# Reading an antibody interface with a LysR regulator, mutation by mutation

The target, a LysR family transcriptional regulator from Pseudomonadota (possibly a single domain): MNMNSEQLELILEVIDRGNFSAAARALNRVPSAVSMAIANLEAELNLKLFKRSKNDLEPTEIALSIEPHAR

The starting antibody Fv: VH: QVQLQESGPGLVKPSETLSLTCTVSGGSISDSLLSWIRQPPGKGLEWIGYIDDSGKSNYNPSLRSRVTISVDTSKNQFSLKLSSVTAADTAVYYCARTDLSGYNISDGLDIWGQGTMVTVSS VL: DIQMTQSPSSLSASVGDRVTITCQASQDVDLRLNWYQQKPGKAPKLLIYDASSLQTGVPSRFSGSGSGTDFTFTISSLQPEDIATYYCQQDHGKTDTFGLGTKVDIK

The predicted pose of the binder on its target:
């Protein structure tokens, strides 16, 4: 799995904040840029990092396994 | 193509429990928000509640004490139970879904069942 | 609990007319406002989601605008097949609410 530091920071902020809008504010980006970057990363890696619910994003086991190594 | 179909008794006696099932075909209920909506004859749409594929649900506050929505992912079905019915619960009942698989927010009810009429009568 | 006030309750217009329907939410719902069309005897059909996004397959004469509490749905040139009842729906937060509907007829 080959990710750069910007991609790892993106994953961590979404895990920490629980939604794209809050993560976007923390990263000084617009929400659509954050959501597209996550979607593109998932497509590149052929895996799911988050599961969308109505109001929240929940990290998958893969995303949670990445978290300790990214910090 | 994903399709939804309601099934259940069309006639329910007052004070009993209305019980309906929505069967999803042509796709999975994974990554979906699954809703029940009703419409009394000649009246508007009323949201009853929703459930996701993990079993998280929320209900219309005016119905919450009488409503249970359940999901059975192995059968690709979700259900509605409405207890202690009266004539006021006579309506067409629809199941519908929102696609949660994408991140670019589309929160509309994009697929609906055909609806099933439930009459509450002695 | 969020209430939706939809106006008007009914209208009649001629083929080719511009038709405007409004919804007002009792609380800020951001962009979480959808529009549906329901023809007699049929299930509702999603036309507009997230205030202004056109659902796939929906003709471009339909549009939506607004944010927060005030929302507008427009048919730019009314067609005979647009006779229906139109509903707004908010899906902000944990609960959803439909407006009471607007019945659209042709003169």
């Amino acid at each position: 799995m080959n990710m750069n530091s910007e991609q790892l920071e993106l994953i961590l902020e979404v895990i920490d904040r629980g939604n794209f809008s809050a993560a976007a504010r923390a990263l000084n980006r617009v929400p659509s840029a954050v959501s597209m970057a996550i979607a593109n990363l998932e497509a590149e890696l052929n895996l799911k990092l988050f599961k969308r619910s109505k109001n929240d994003l929940e990290p998958t086991e893969i995303a949670l396994s990445i978290e300790p190594h990214a910090r | 193509q994903v399709q939804l179909q309601e099934s259940g008794p069309g006639l329910v006696k007052p004070s009993e429990t209305l019980s309906l099932t929505c069967t999803v075909s042509g796709g999975s209920i994974s990554d979906s928000l699954l809703s029940w909506i009703r419409q009394p004859p000649g009246k508007g749409l009323e949201w009853i509640g929703y459930i996701d594929d993990s079993g998280k649900s929320n209900y219309n506050p005016s119905l919450r004490s009488r409503v249970t929505i359940s999901v059975d992912t192995s059968k690709n079905q979700f259900s509605l139970k409405l207890s202690s019915v009266t004539a006021a619960d006579t309506a067409v009942y629809y199941c519908a879904r929102t696609d949660l698989s994408g991140y670019n927010i589309s929160d509309g009810l994009d697929i609906w069942g055909q609806g099933t009429m439930v009459t509450v009568s002695s | 609990d969020i209430q939706m006030t939809q106006s008007p309750s009914s209208l009649s217009a001629s083929v080719g007319d511009r038709v405007t329907i409004t919804c007002q939410a009792s609380q800020d719902v951001d962009l979480r406002l959808n529009w549906y069309q329901q023809k007699p005897g049929k299930a509702p059909k999603l036309l507009i989601y997230d205030a202004s996004s056109l659902q796939t397959g929906v003709p471009s004469r339909f549009s939506g605008s607004g944010s927060g509490t005030d929302f507008t749905f427009t048919i730019s040139s009314l067609q005979p097949e647009d006779i229906a009842t139109y509903y707004c729906q908010q899906d902000h937060g944990k609960t959803d609410t439909f407006g009471l509907g607007t019945k659209v007829d042709i003169k």

The site spans a target hairpin, roughly F50 to E58, and the helices beside it. The hairpin presents three positive side chains, K51, R52 and K54, each initially paired with an antibody aspartate. Heavy-chain Y103 lies against the target's helical residues F20, I38, A39 and E42.

HC and LC mark the antibody's heavy and light chains, each numbered sequentially, and unmarked residues belong to the target. Every structure and binding outcome here is computed, not measured. Each step mutates the working design, the best one so far.

## The heavy-chain loops along the hairpin

Step 1. Do HC L100E, S101D and S106Y weaken binding?

Result: Yes, predicted binding falls sharply. HC L100 originally rests against R52 and S53, while HC S101 and S106 only graze K48 and R52. Acids might seem suited to this positive surface, but the variant has no reliable pose to show what they do.

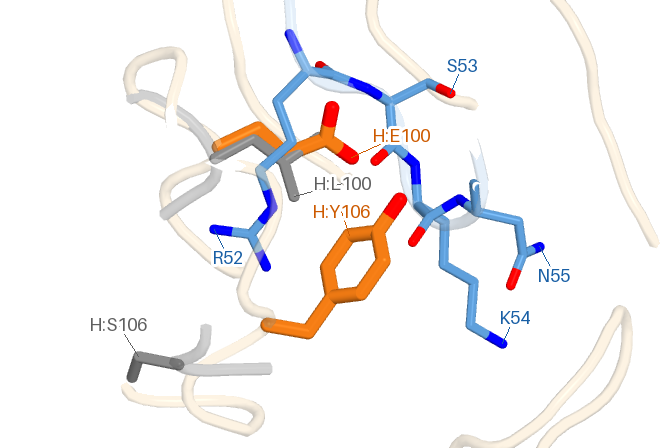
HC S106Y and L100E near R52, S53, K54 and N55, with the variant overlaid on the earlier pose (old side chains gray, new ones orange, target blue). These views use one predicted model apiece and draw its polar contacts as dashes; only those that persist from model to model count as bonds in the text.

Step 2. Do HC L33E, Y50E and D53Q favour binding or disfavour it?

Result: They disfavour it in the model. Both glutamates keep contact with K54, and HC E50 adds a salt bridge to it. However, HC Q53 gives up the salt bridge to K51, and LC D91 loses its backbone hydrogen bond to K54. Extra charge around an already paired lysine may not repay those losses.

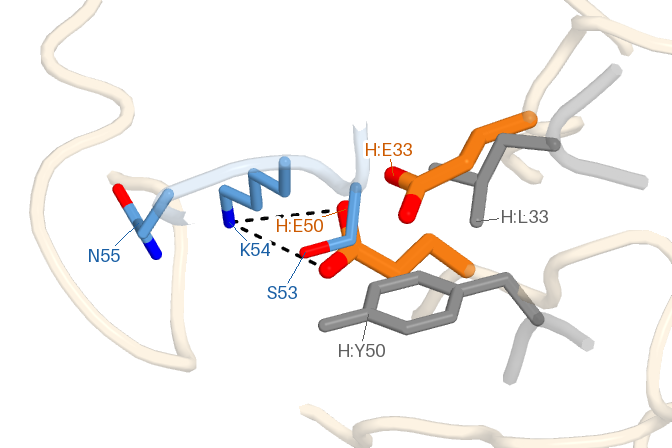
HC Y50E and L33E beside S53, K54 and N55.

Step 3. Do HC D99E, S101L and N104G leave binding unchanged?

Result: No, predicted binding drops a long way. The original residues hardly engage the target, yet the variant cannot be placed with confidence. Contacts don't explain this, though an altered loop shape could.

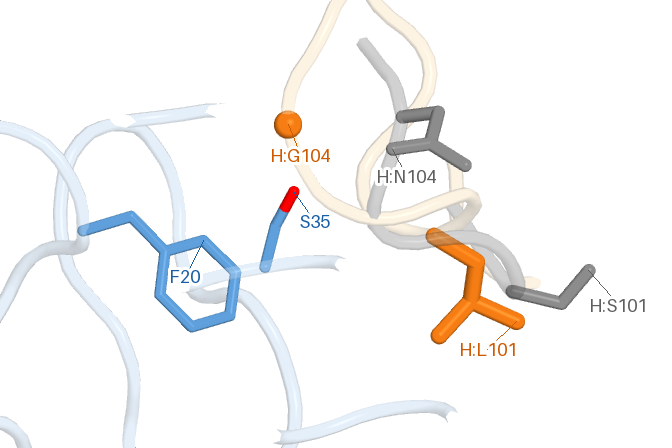
HC S101L and N104G with F20 and S35.

## LC position 32 and HC CDR3

Step 4. Does the LC R32Y variant retain less affinity than the working design?

Result: No, its predicted affinity is about the same. The arginine only brushes K54, whereas the tyrosine rests on N55. Elsewhere, gains such as HC I105 meeting P31 come with losses such as HC Y103 leaving L57. The starting design stays.

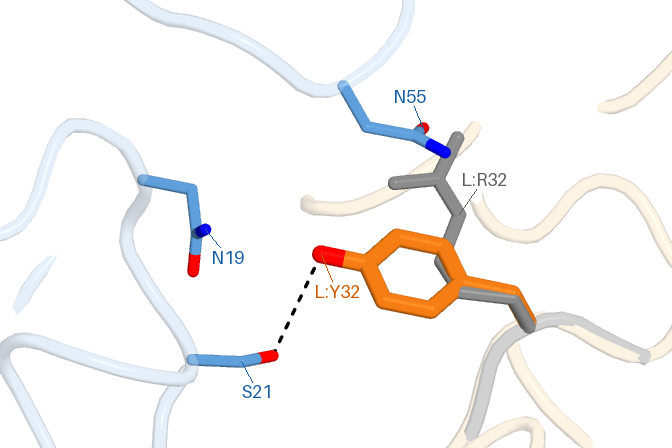
LC R32Y with N19, S21 and N55, the old binder overlaid on the new pose.

Step 5. Do HC S101W, HC N104S and LC R32Y improve recognition of the target?

Result: Yes, modelled recognition improves greatly, and all three carry forward. Where serine just reaches K48, HC W101 lies against K48, F50, K51 and T60. Its broad ring suits a patch made of a phenylalanine and the hydrocarbon stems of lysines.

HC S104 and L100 gain backbone hydrogen bonds to R52, while HC D31 loses its salt bridge to K51. LC Y32 only skims N19, S21 and N55. The tryptophan is a tempting explanation, but this step doesn't isolate it.

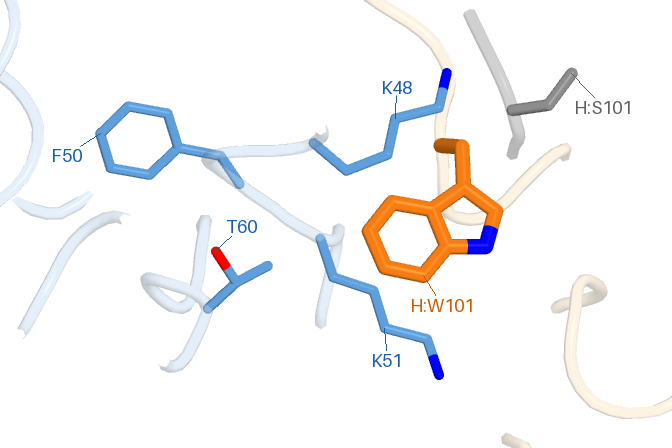
HC S101W with K48, F50, K51 and T60.

Step 6. Does HC L100A weaken binding?

Result: No, it strengthens predicted binding and joins the working design. Alanine gives up leucine's packing on R52 but keeps the K51 contact and the backbone-to-backbone hydrogen bond with R52. HC L33 now reaches R52, and HC D52 hydrogen-bonds to S53. The smaller side chain may let its neighbours settle against the hairpin.

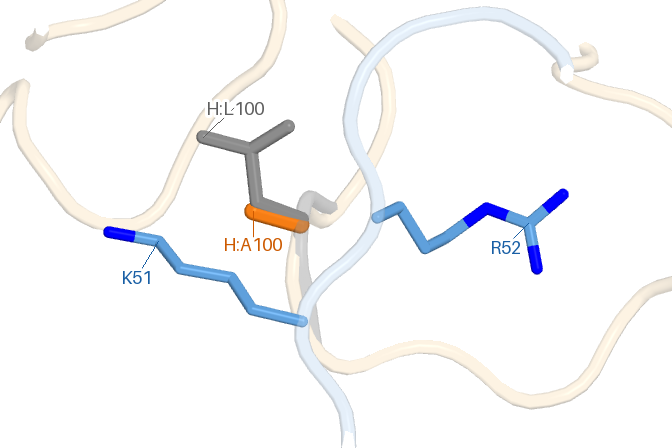
HC L100A beside K51 and R52.

## Around target residues K51 to K54

Step 7. Do HC L33D, A100E and S104Q favour binding or disfavour it?

Result: They are predicted to disfavour it. HC E100 adds a salt bridge to K51, and HC Q104 adds packing on R52. HC D33 trades leucine's packing on R52 and S53 for a hydrogen bond to the K54 backbone, and HC Y103 leaves I38. The new polar contacts may not cover the cost of shedding water and losing that packing.

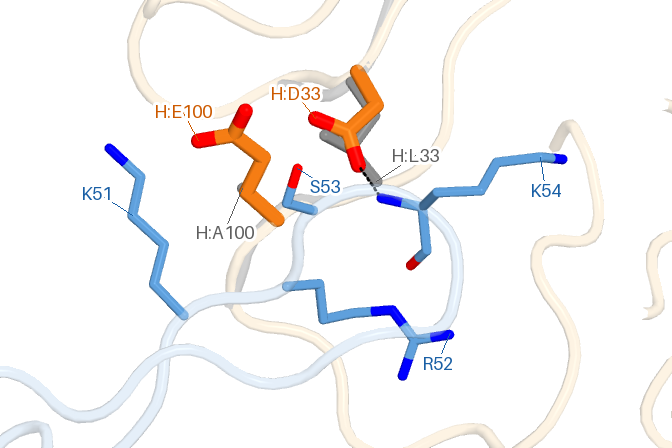
HC A100E and L33D along K51, R52, S53 and K54.

Step 8. Do HC L33Y, HC D53E and LC H92N leave binding unchanged?

Result: No, computed binding goes down steeply, and no dependable pose emerges. Beforehand, HC L33 sits on R52 and S53, HC D53 pairs with K51, and LC H92 grazes N55. The two longer HC side chains might crowd the hairpin, but that is a guess.

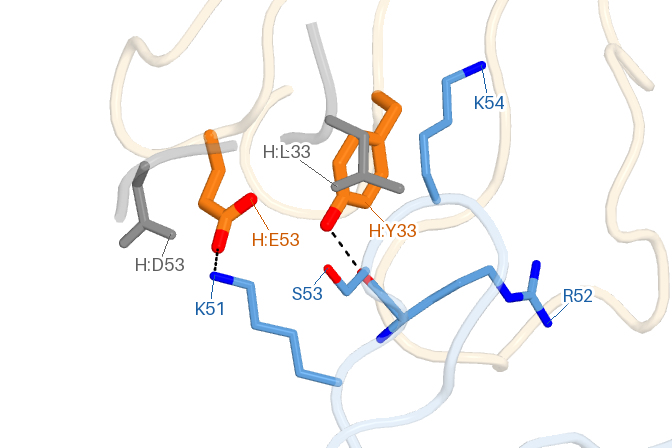
HC L33Y and D53E with K51, R52, S53 and K54.

Step 9. Does the HC L33M variant retain less affinity than the working design?

Result: No, the prediction is essentially level. Methionine covers R52 and S53 just as leucine does, suggesting that either medium-sized nonpolar side chain serves. Leucine stays.

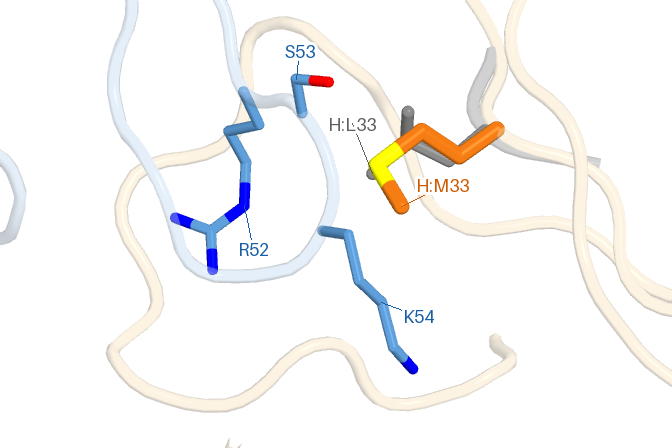
HC L33M beside R52, S53 and K54.

Step 10. Does HC S30Q improve recognition?

Result: No, modelled recognition is about the same. Both residues hydrogen-bond to K51 through their backbone, which probably explains why the side chain matters little. Serine stays.

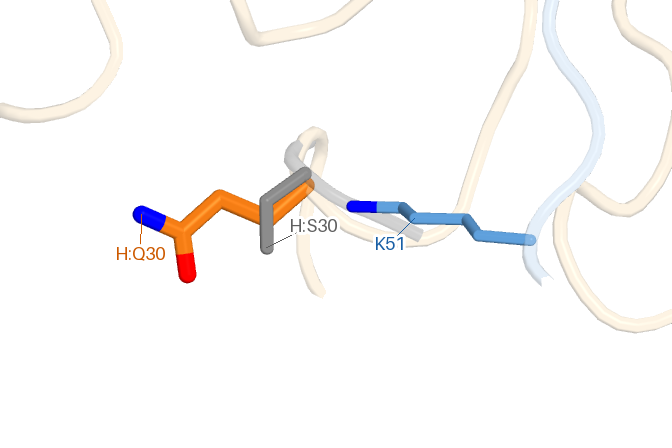
HC S30Q next to K51.

Step 11. Does HC W101S weaken binding?

Result: Yes, by a large predicted margin. Without the ring that covers K48, F50, K51 and T60, the model finds no convincing pose. This single reversal shows that the working design leans heavily on the tryptophan, so it stays.

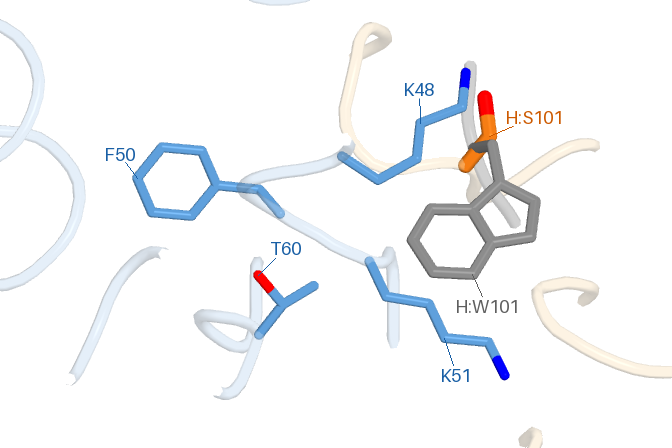
HC W101S with K48, F50, K51 and T60, the variant overlaid on the earlier pose.

Step 12. Do HC L33D, Y50Q and G102Y favour binding or disfavour it?

Result: They strongly disfavour it in the prediction. HC D33 again swaps packing for a hydrogen bond to the K54 backbone. HC Q50 still touches K54, and HC Y102 makes the same backbone bond to R52 as glycine. HC D52 ends up near E58, so repulsion between like charges may add to the cost.

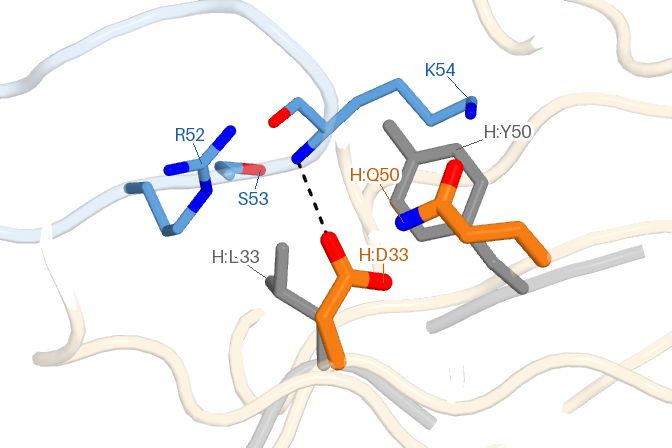
HC L33D and Y50Q beside R52, S53 and K54.

## The two CDR3 loops

Step 13. Do HC G108P, LC H92T and LC G93K leave binding unchanged?

Result: No, predicted binding goes up, and all three are kept. Their own contacts hardly change: HC P108 stays off the target, LC T92 grazes N55, and LC K93 keeps the backbone bond to N55.

Their neighbours gain instead. HC D107 and LC K94 now pack against K54, and LC K94 hydrogen-bonds to its backbone, although HC Y103 loses touch with I38. Replacing two flexible glycines may steady the loops, but no single mutation can be credited.

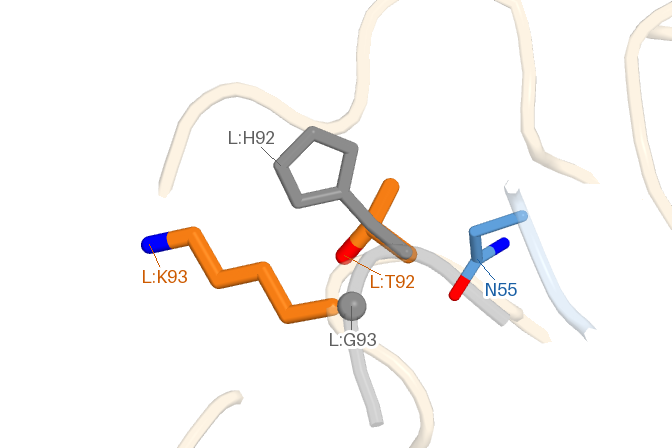
LC G93K and H92T near N55.

Step 14. Does HC W101S, made in this updated working design, retain less affinity?

Result: Yes, it is predicted to retain less, though the drop is milder than in step 11. The serine makes a backbone hydrogen bond to K48, and HC Y103 bonds to K48 too. These apparently cannot replace the ring's packing, and HC A100 also loses contact with K51.

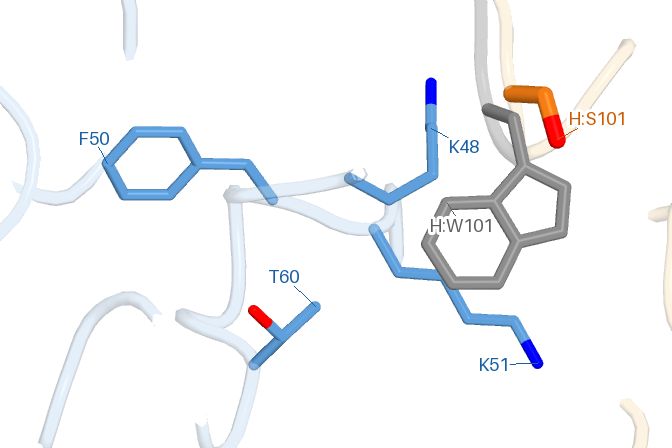
HC W101S with K48, F50, K51 and T60.

Step 15. Do HC A100L, HC W101S and LC Y32M improve recognition?

Result: No, modelled recognition is far worse. HC L100 sits on R52 and S53 without the backbone pairing to R52, and HC L33 loses both those residues. HC S101 barely reaches K48, and LC M32 only skims N55. The HC D31 salt bridge to K51 returns, so the interface seems to slide back toward its starting arrangement.

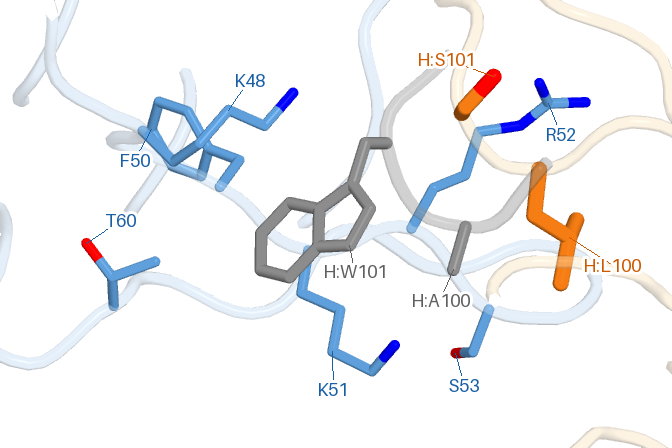
HC W101S and A100L with K48, F50, K51, R52, S53 and T60.

Step 16. Do HC A100L, HC W101S and LC Y32R weaken binding?

Result: Yes, predicted binding is much weaker. LC R32 rests on N55, HC S101 has no lasting contact, and the other HC contacts shift as in step 15. Similar results with methionine and arginine at LC 32 point toward the shared HC mutations as the main cause.

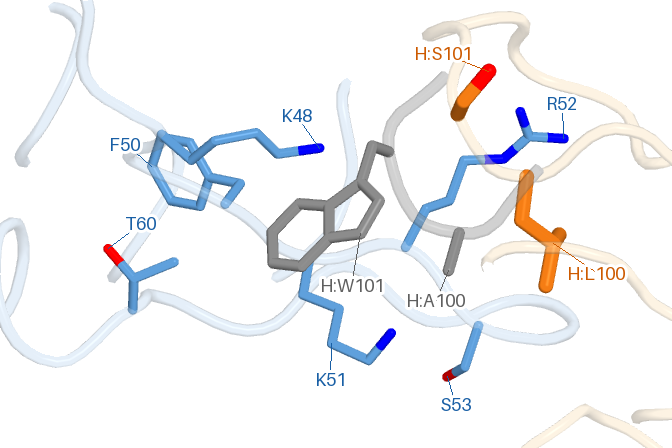
HC W101S and A100L against K48, F50, K51, R52, S53 and T60.

Step 17. Do HC A100Q, HC W101L and LC K94Q favour binding or disfavour it?

Result: They heavily disfavour it in the model. HC Q100 keeps the backbone pairing and adds contacts with R52, while HC L33 loses its hold there. HC L101 reaches only K48, suggesting that leucine is too small for the patch. LC Q94 keeps the K54 and N55 contacts but loses lysine's salt bridge to D56.

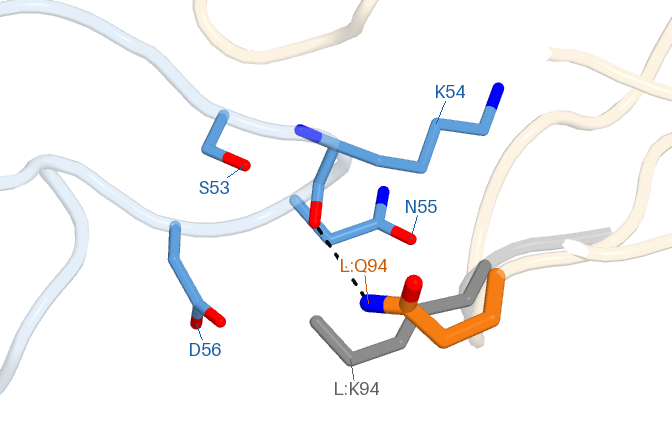
LC K94Q with S53, K54, N55 and D56.

## The whole interface

The best design is the one from step 13. It carries HC L100A, S101W, N104S and G108P with LC R32Y, H92T and G93K, and is predicted to bind far better than the start, in a confidently modelled pose.

Its sequence: VH: QVQLQESGPGLVKPSETLSLTCTVSGGSISDSLLSWIRQPPGKGLEWIGYIDDSGKSNYNPSLRSRVTISVDTSKNQFSLKLSSVTAADTAVYYCARTDAWGYSISDPLDIWGQGTMVTVSS VL: DIQMTQSPSSLSASVGDRVTITCQASQDVDLYLNWYQQKPGKAPKLLIYDASSLQTGVPSRFSGSGSGTDFTFTISSLQPEDIATYYCQQDTKKTDTFGLGTKVDIK

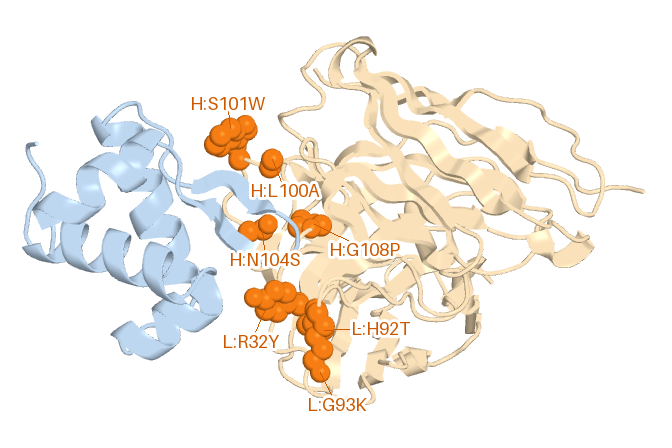
The final complex, with the target pale blue, the binder pale orange and side chains that differ from the start as orange spheres.

The predictions favour a large aromatic at HC 101, tryptophan among those tried, to cover K48, F50, K51 and T60. Beside it they prefer a small alanine at HC 100, its backbone paired with R52. HC 33 suits leucine or methionine against R52 and S53.

The best model also pairs HC D53 with K51, HC D107 with R52, LC D96 with K54, LC D30 with R25 and LC K94 with D56. HC Y103 and I105 cover the helices, and the LC CDR3 backbone holds N55. None of these is tested alone. Nor are the retained HC S104, HC P108, LC T92 and LC K93, which may help through loop shape.

The predictions argue against shrinking HC 101 or restoring leucine at HC 100. They also give no support to adding acids just because the hairpin is positive: every combination with a new acid at HC 33, 50, 100 or 101 fares worse, even when it gains a salt bridge.